# Fitting an antibody to a partly greasy, partly charged helix on a PilZ protein

A helix that carries both nonpolar and basic side chains makes a mixed demand on a binder, which must cover the greasy surface without stranding nearby charges away from water. That was the problem posed by this site, a helix and its neighbouring loops on a PilZ domain-containing protein from Deferribacterales. The binder was an antibody Fv. Every complex described here was modelled, and every binding outcome was predicted from those models rather than measured.

Target sequence: MIERRQFHRFEDVPVRVRLRKENSGDYIEADMRDISIGGIKIRTDEAINIYEFYEILINFNDSAETAGITAKAKVWRIEPDTEKNNDISRFSALEFVSFEEGDRKIFTKFLAGFLMGSGTEVI

Starting Fv: VH: QVQLVQSGAEVKKPGASVKVSCKASGYIFEMYGNSWVRQAPGQGLEWMGWIFDLLNKTSYNQKLQGRVTMTTDTSTSTAYMELRSLRSDDTAVYYCARSDFSLGFAIDYWGQGTLVTVSS VL: DIVMTQSPDSLAVSLGERATINCKSSQSLLFSRNRKNVLTWYQQKPGQPPKLLIYWASFRFSGVPDRFSGSGSGTDFTLTISSLQAEDVAVYYCQSNNPSSMTFGQGTKLEIK

Residues are numbered sequentially along each chain, not by an antibody convention. The target helix ran from a basic stretch (Arg104, Lys105, Lys109) into a nonpolar one (Leu111, Ala112, Phe114, Leu115, Met116). Each variant was built on the baseline, the best design up to that point, and compared with it.

## 1. Heavy-chain p.Leu55Ile

Heavy-chain Leu55, in CDR-H2, rested on target Ala112. Exchanging it for its isomer left predicted binding essentially unchanged. Ile55 touched target Met116 instead, and light-chain Arg33 gained a hydrogen bond to the target's Phe114 backbone. One nonpolar contact had apparently been traded for a comparable one, and leucine stayed.

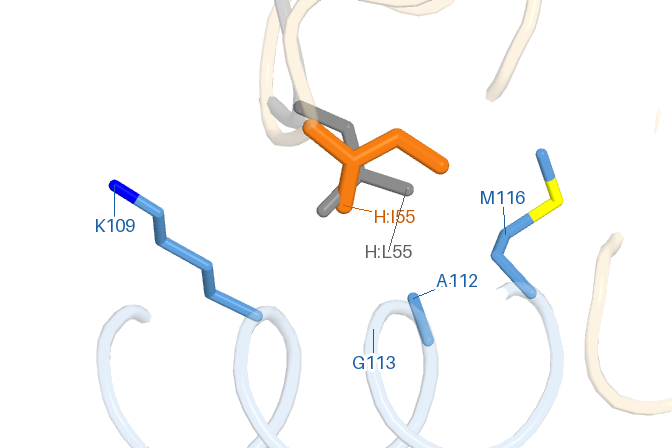
Heavy-chain p.Leu55Ile, with the old side chain in gray, the new one in orange, and target Lys109, Ala112, Gly113 and Met116 in blue. Dashes in these pictures mark polar contacts in a single prediction; the text follows the consensus of the predictions, so the two can differ.

## 2. Heavy-chain p.Leu54Gly with light-chain p.Leu29Gln and p.Arg33Ser

Heavy-chain Leu54, in CDR-H2, lay across target Lys105, Thr108 and Lys109. In light-chain CDR-L1, Arg33 met target Phe114 and Ser118, while Leu29 had no consistent contact. Predicted binding was sharply reduced, and the Fv could no longer be placed reliably. Shortening two contacting side chains plausibly removed important packing, though no single mutation could be blamed.

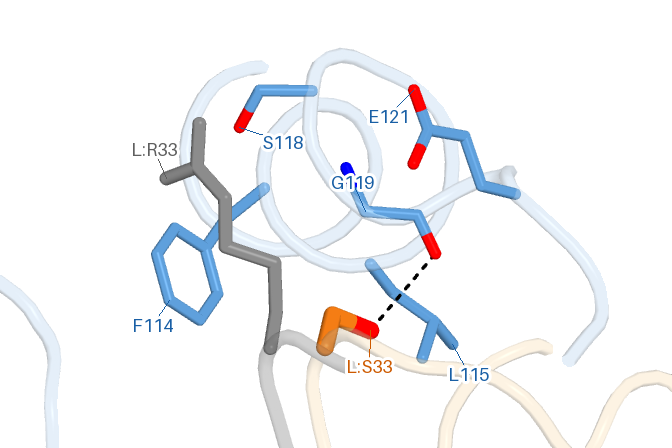
Light-chain p.Arg33Ser, with target Phe114, Leu115, Ser118, Gly119 and Glu121.

## 3. Heavy-chain p.Leu54Asn

Here the leucine spanning target Lys105, Thr108 and Lys109 was changed alone, to a polar residue of similar size. This reduced predicted binding. Asn54 touched only target Lys105, hydrogen bonding to its backbone. The pose shifted, bringing heavy-chain Met31 against target Phe7 and Ile37. Lysine offers a hydrocarbon stem and threonine a methyl group, and the hydrogen bond probably did not repay the lost packing against them.

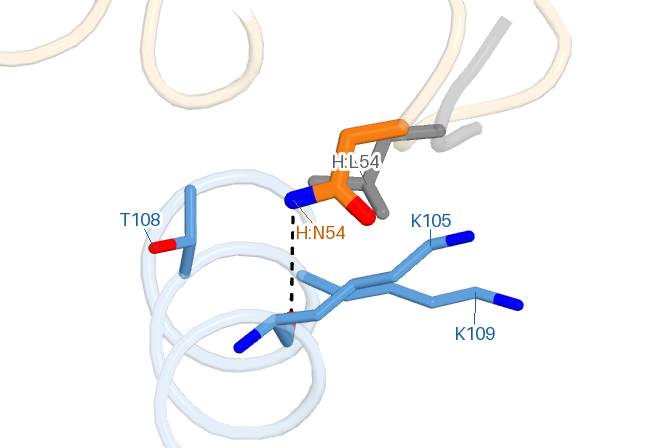
Heavy-chain p.Leu54Asn beside target Lys105, Thr108 and Lys109.

## 4. Heavy-chain p.Tyr109Glu

Heavy-chain Tyr109, at the end of CDR-H3, made no lasting contact with the target. With glutamate there, predicted binding stayed about level. Glu109 formed a salt bridge with target Arg5, while heavy-chain Glu30 left target Lys105. An ion pair at the rim may barely recover the cost of displacing water. The starting design remained the baseline.

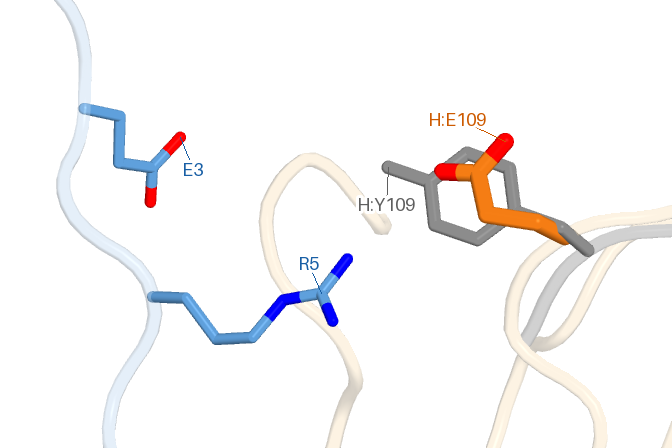
Heavy-chain p.Tyr109Glu, with target Glu3 and Arg5.

## 5. Heavy-chain p.Glu30Thr and p.Phe101Pro with light-chain p.Phe61Met

Heavy-chain Phe101, in CDR-H3, sat against target Ile37, Thr108, Leu111 and Ala112. Heavy-chain Glu30 leaned on target Lys105, and light-chain Phe61 had no regular partner on the target. The combination greatly reduced predicted binding and gave no trustworthy pose. Proline was the natural suspect, since it removed a central aromatic ring and constrained the loop backbone, but it was not tested alone.

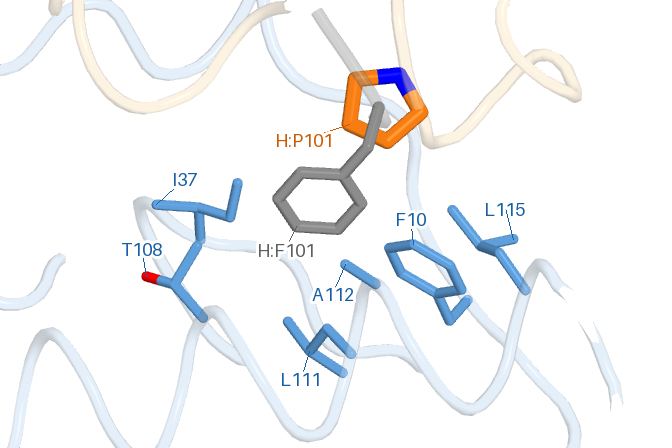
Heavy-chain p.Phe101Pro, with target Phe10, Ile37, Thr108, Leu111, Ala112 and Leu115.

## 6. Heavy-chain p.Met31Asp

In CDR-H1, heavy-chain Met31 touched target Lys105 and Thr108. Predicted binding improved with aspartate, and this variant became the baseline. Asp31 kept the Thr108 contact and formed a salt bridge with target Arg104. Elsewhere, heavy-chain Phe52 reached target Met116 and light-chain Arg33 hydrogen bonded to the target's Phe114 backbone, although heavy-chain Glu30 lost its contact. A short acidic side chain probably suited the basic end of the helix better than a flexible neutral one.

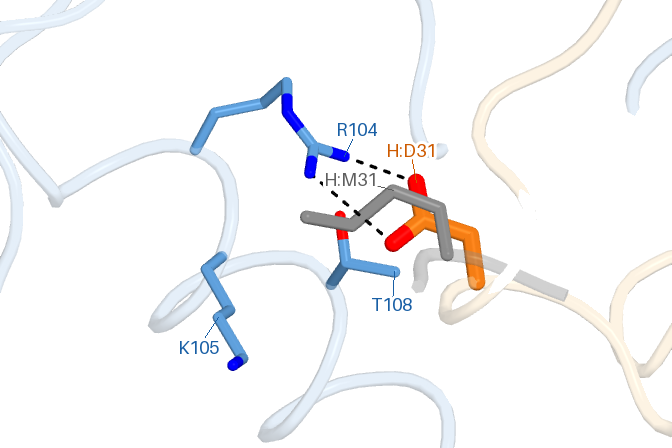
Heavy-chain p.Met31Asp beside target Arg104, Lys105 and Thr108.

## 7. Heavy-chain p.Ser102Thr with light-chain p.Arg35Lys and p.Pro99Asn

Heavy-chain Ser102, in CDR-H3, only grazed target His8 and Phe10. Light-chain Pro99, in CDR-L3, lay against target Met116, and light-chain Arg35 had no persistent contact. Together the mutations improved predicted binding, and all three were carried forward.

In a shifted pose, Thr102 settled against target Phe10, Asn99 still met Met116, and Lys35 remained unengaged. Threonine's extra methyl group may have helped, or removing proline may have let CDR-L3 adjust, but the contributions could not be separated.

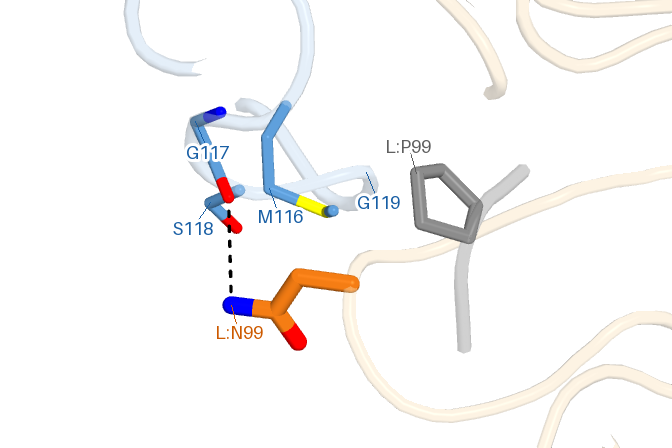
Light-chain p.Pro99Asn, with target Met116, Gly117, Ser118 and Gly119.

## 8. Light-chain p.Asn34Val

Light-chain Asn34, in CDR-L1, brushed target Asp12 and Leu115. Valine made no appreciable difference to predicted binding and was not kept. It also skimmed target Phe10 and Phe114, while light-chain Trp56 gained target Phe10 and light-chain Asn99 lost Met116. Valine's contacts were perhaps too glancing for its greasier character to matter.

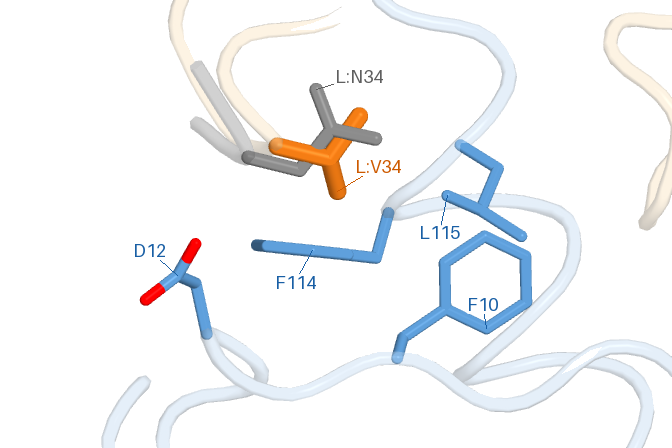
Light-chain p.Asn34Val near target Phe10, Asp12, Phe114 and Leu115.

## 9. Heavy-chain p.Phe105Met

In the baseline, heavy-chain Phe105 of CDR-H3 pressed on target Met116. Predicted binding was about the same with methionine. Met105 preserved that contact, and heavy-chain Phe101 also reached Met116 as light-chain Asn99 let go. A nonpolar side chain without a ring seemed sufficient here, but the baseline retained phenylalanine.

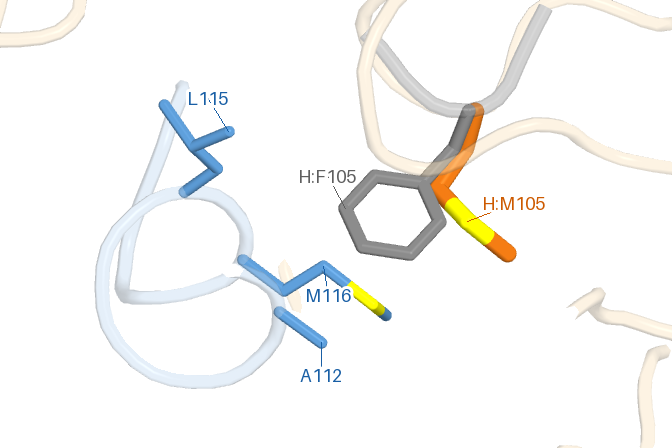
Heavy-chain p.Phe105Met, with target Ala112, Leu115 and Met116.

## 10. Light-chain p.Asn99Val

Light-chain Asn99, another neighbour of target Met116, was replaced by a small nonpolar residue. Predicted binding held steady, so asparagine stayed. Val99 still touched Met116, and light-chain Ser28 gained packing and a backbone hydrogen bond with target Ile123. Proline, asparagine and valine had all met Met116 from here, suggesting that this contact needed no particular chemistry.

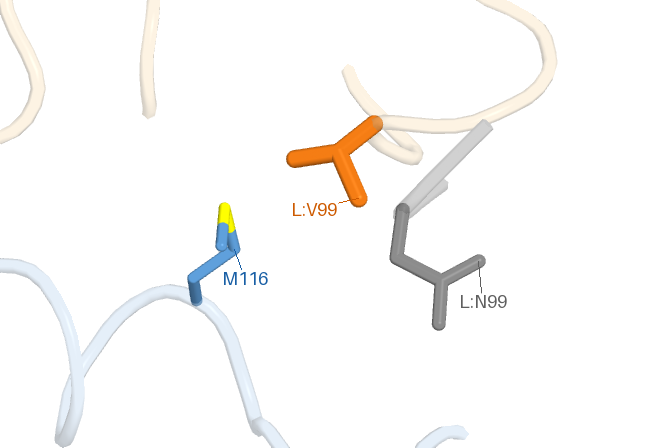
Light-chain p.Asn99Val beside target Met116, with the old binder superimposed on the new pose.

## 11. Heavy-chain p.Phe101Leu and p.Thr102Pro with light-chain p.Phe59Tyr

Heavy-chain Phe101 now covered target Thr108, Leu111, Ala112 and Leu115, and its neighbour Thr102 met target Phe10. Light-chain Phe59, in CDR-L2, lay against target His8. A large reduction in predicted binding followed, with no dependable pose to inspect. The smaller leucine and adjacent proline may have spoiled the fit of CDR-H3, although an effect of the tyrosine could not be excluded.

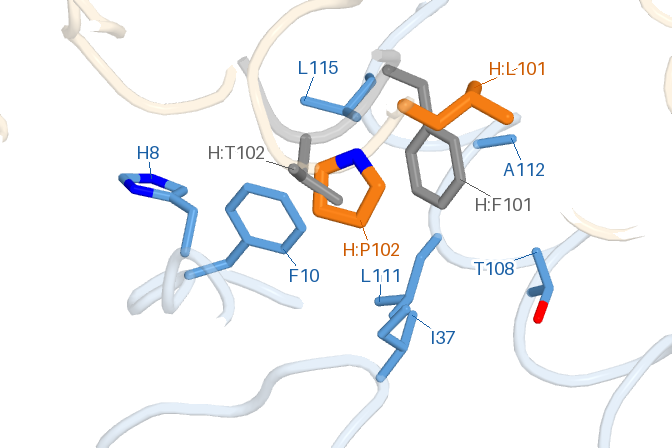
Heavy-chain p.Phe101Leu and p.Thr102Pro, with target His8, Phe10, Ile37, Thr108, Leu111, Ala112 and Leu115.

## 12. Light-chain p.Ser100Gly

Light-chain Ser100, in CDR-L3, had no stable contact with the target. Removing its side chain improved predicted binding, and glycine joined the baseline. Gly100 made no stable contact either. Heavy-chain Phe101 gained target Met116, while heavy-chain Leu55 and light-chain Asn99 lost it. These contacts did not clearly explain the gain, though glycine's backbone freedom may have eased the loop's fit.

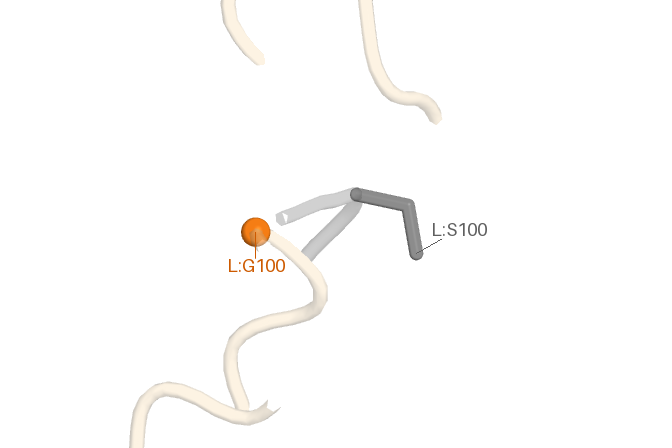
Light-chain p.Ser100Gly, with no target residue near enough to be drawn.

## 13. Heavy-chain p.Leu54His

Heavy-chain Leu54 still bridged target Lys105, Thr108 and Lys109. With histidine in its place, predicted binding was severely reduced. His54 made only faint contact with Thr108 and Lys109, and heavy-chain Phe52 and Phe101 both lost target Met116. Like asparagine, the polar ring apparently could not reproduce leucine's aliphatic fit against the helix.

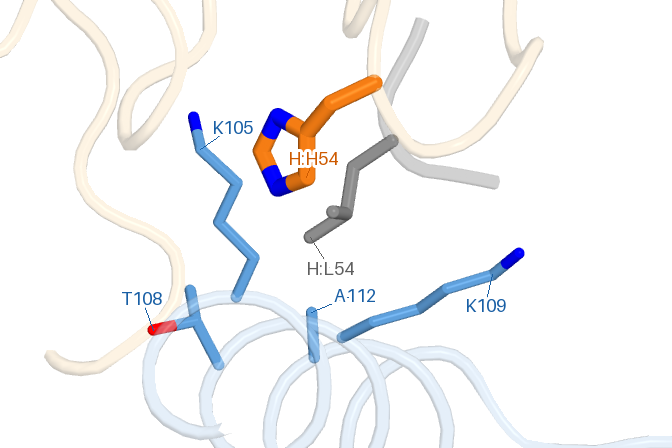
Heavy-chain p.Leu54His, with target Lys105, Thr108, Lys109 and Ala112.

## 14. Light-chain p.Ser62Tyr

Light-chain Ser62, in CDR-L2, did not steadily engage the target. The tyrosine variant was effectively unchanged in predicted binding and was not adopted. Tyr62 lay against target Arg5, and heavy-chain Arg98 and Asp100 formed salt bridges with target Glu3 and Arg5, respectively. As in variant 4, contacts near the target's N-terminus seemed to add little, perhaps because that segment is exposed or mobile.

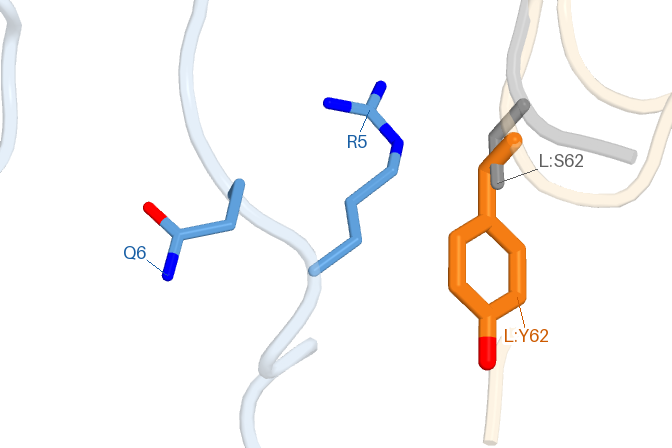
Light-chain p.Ser62Tyr beside target Arg5 and Gln6.

## The resulting design

The best design was variant 12, carrying heavy-chain p.Met31Asp and p.Ser102Thr with light-chain p.Arg35Lys, p.Pro99Asn and p.Ser100Gly. Its predicted binding was greatly improved over the start, and its interface was modelled with confidence.

Final Fv: VH: QVQLVQSGAEVKKPGASVKVSCKASGYIFEDYGNSWVRQAPGQGLEWMGWIFDLLNKTSYNQKLQGRVTMTTDTSTSTAYMELRSLRSDDTAVYYCARSDFTLGFAIDYWGQGTLVTVSS VL: DIVMTQSPDSLAVSLGERATINCKSSQSLLFSRNKKNVLTWYQQKPGQPPKLLIYWASFRFSGVPDRFSGSGSGTDFTLTISSLQAEDVAVYYCQSNNNGSMTFGQGTKLEIK

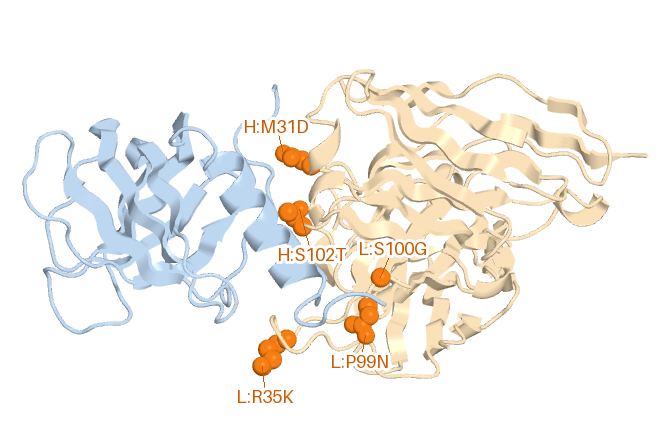
The whole final complex, with the target in pale blue, the binder in pale orange, and side chains that differ from the start as orange spheres.

## What this target wants from a binder

The predictions favored nonpolar cover along the helix and an acid at its basic end. On the heavy chain, that meant aspartate at 31 facing target Arg104, and leucine at 54 across target Lys105, Thr108 and Lys109. Heavy-chain Phe101 occupied the central hydrophobic patch, though the case for its ring rested on contacts and combined mutations. Heavy-chain Trp50, Phe52 and Phe105 gathered around target Met116, with methionine tolerated at 105.

Around that core, the favored design placed heavy-chain Thr102 on target Phe10. Its light chain set Phe31 on target Leu115, Arg33 on the backbone of target Gly113 and Phe114, and Tyr55 and Phe59 on target His8. Glycine was preferred to serine at light-chain 100, presumably through an indirect effect.

The predictions argued against polar replacements for heavy-chain Leu54, and against combinations that removed the heavy-chain Phe101 ring while putting proline into CDR-H3. They also gave little reason to pursue salt bridges with target Glu3 or Arg5, which formed in the models without improving predicted binding.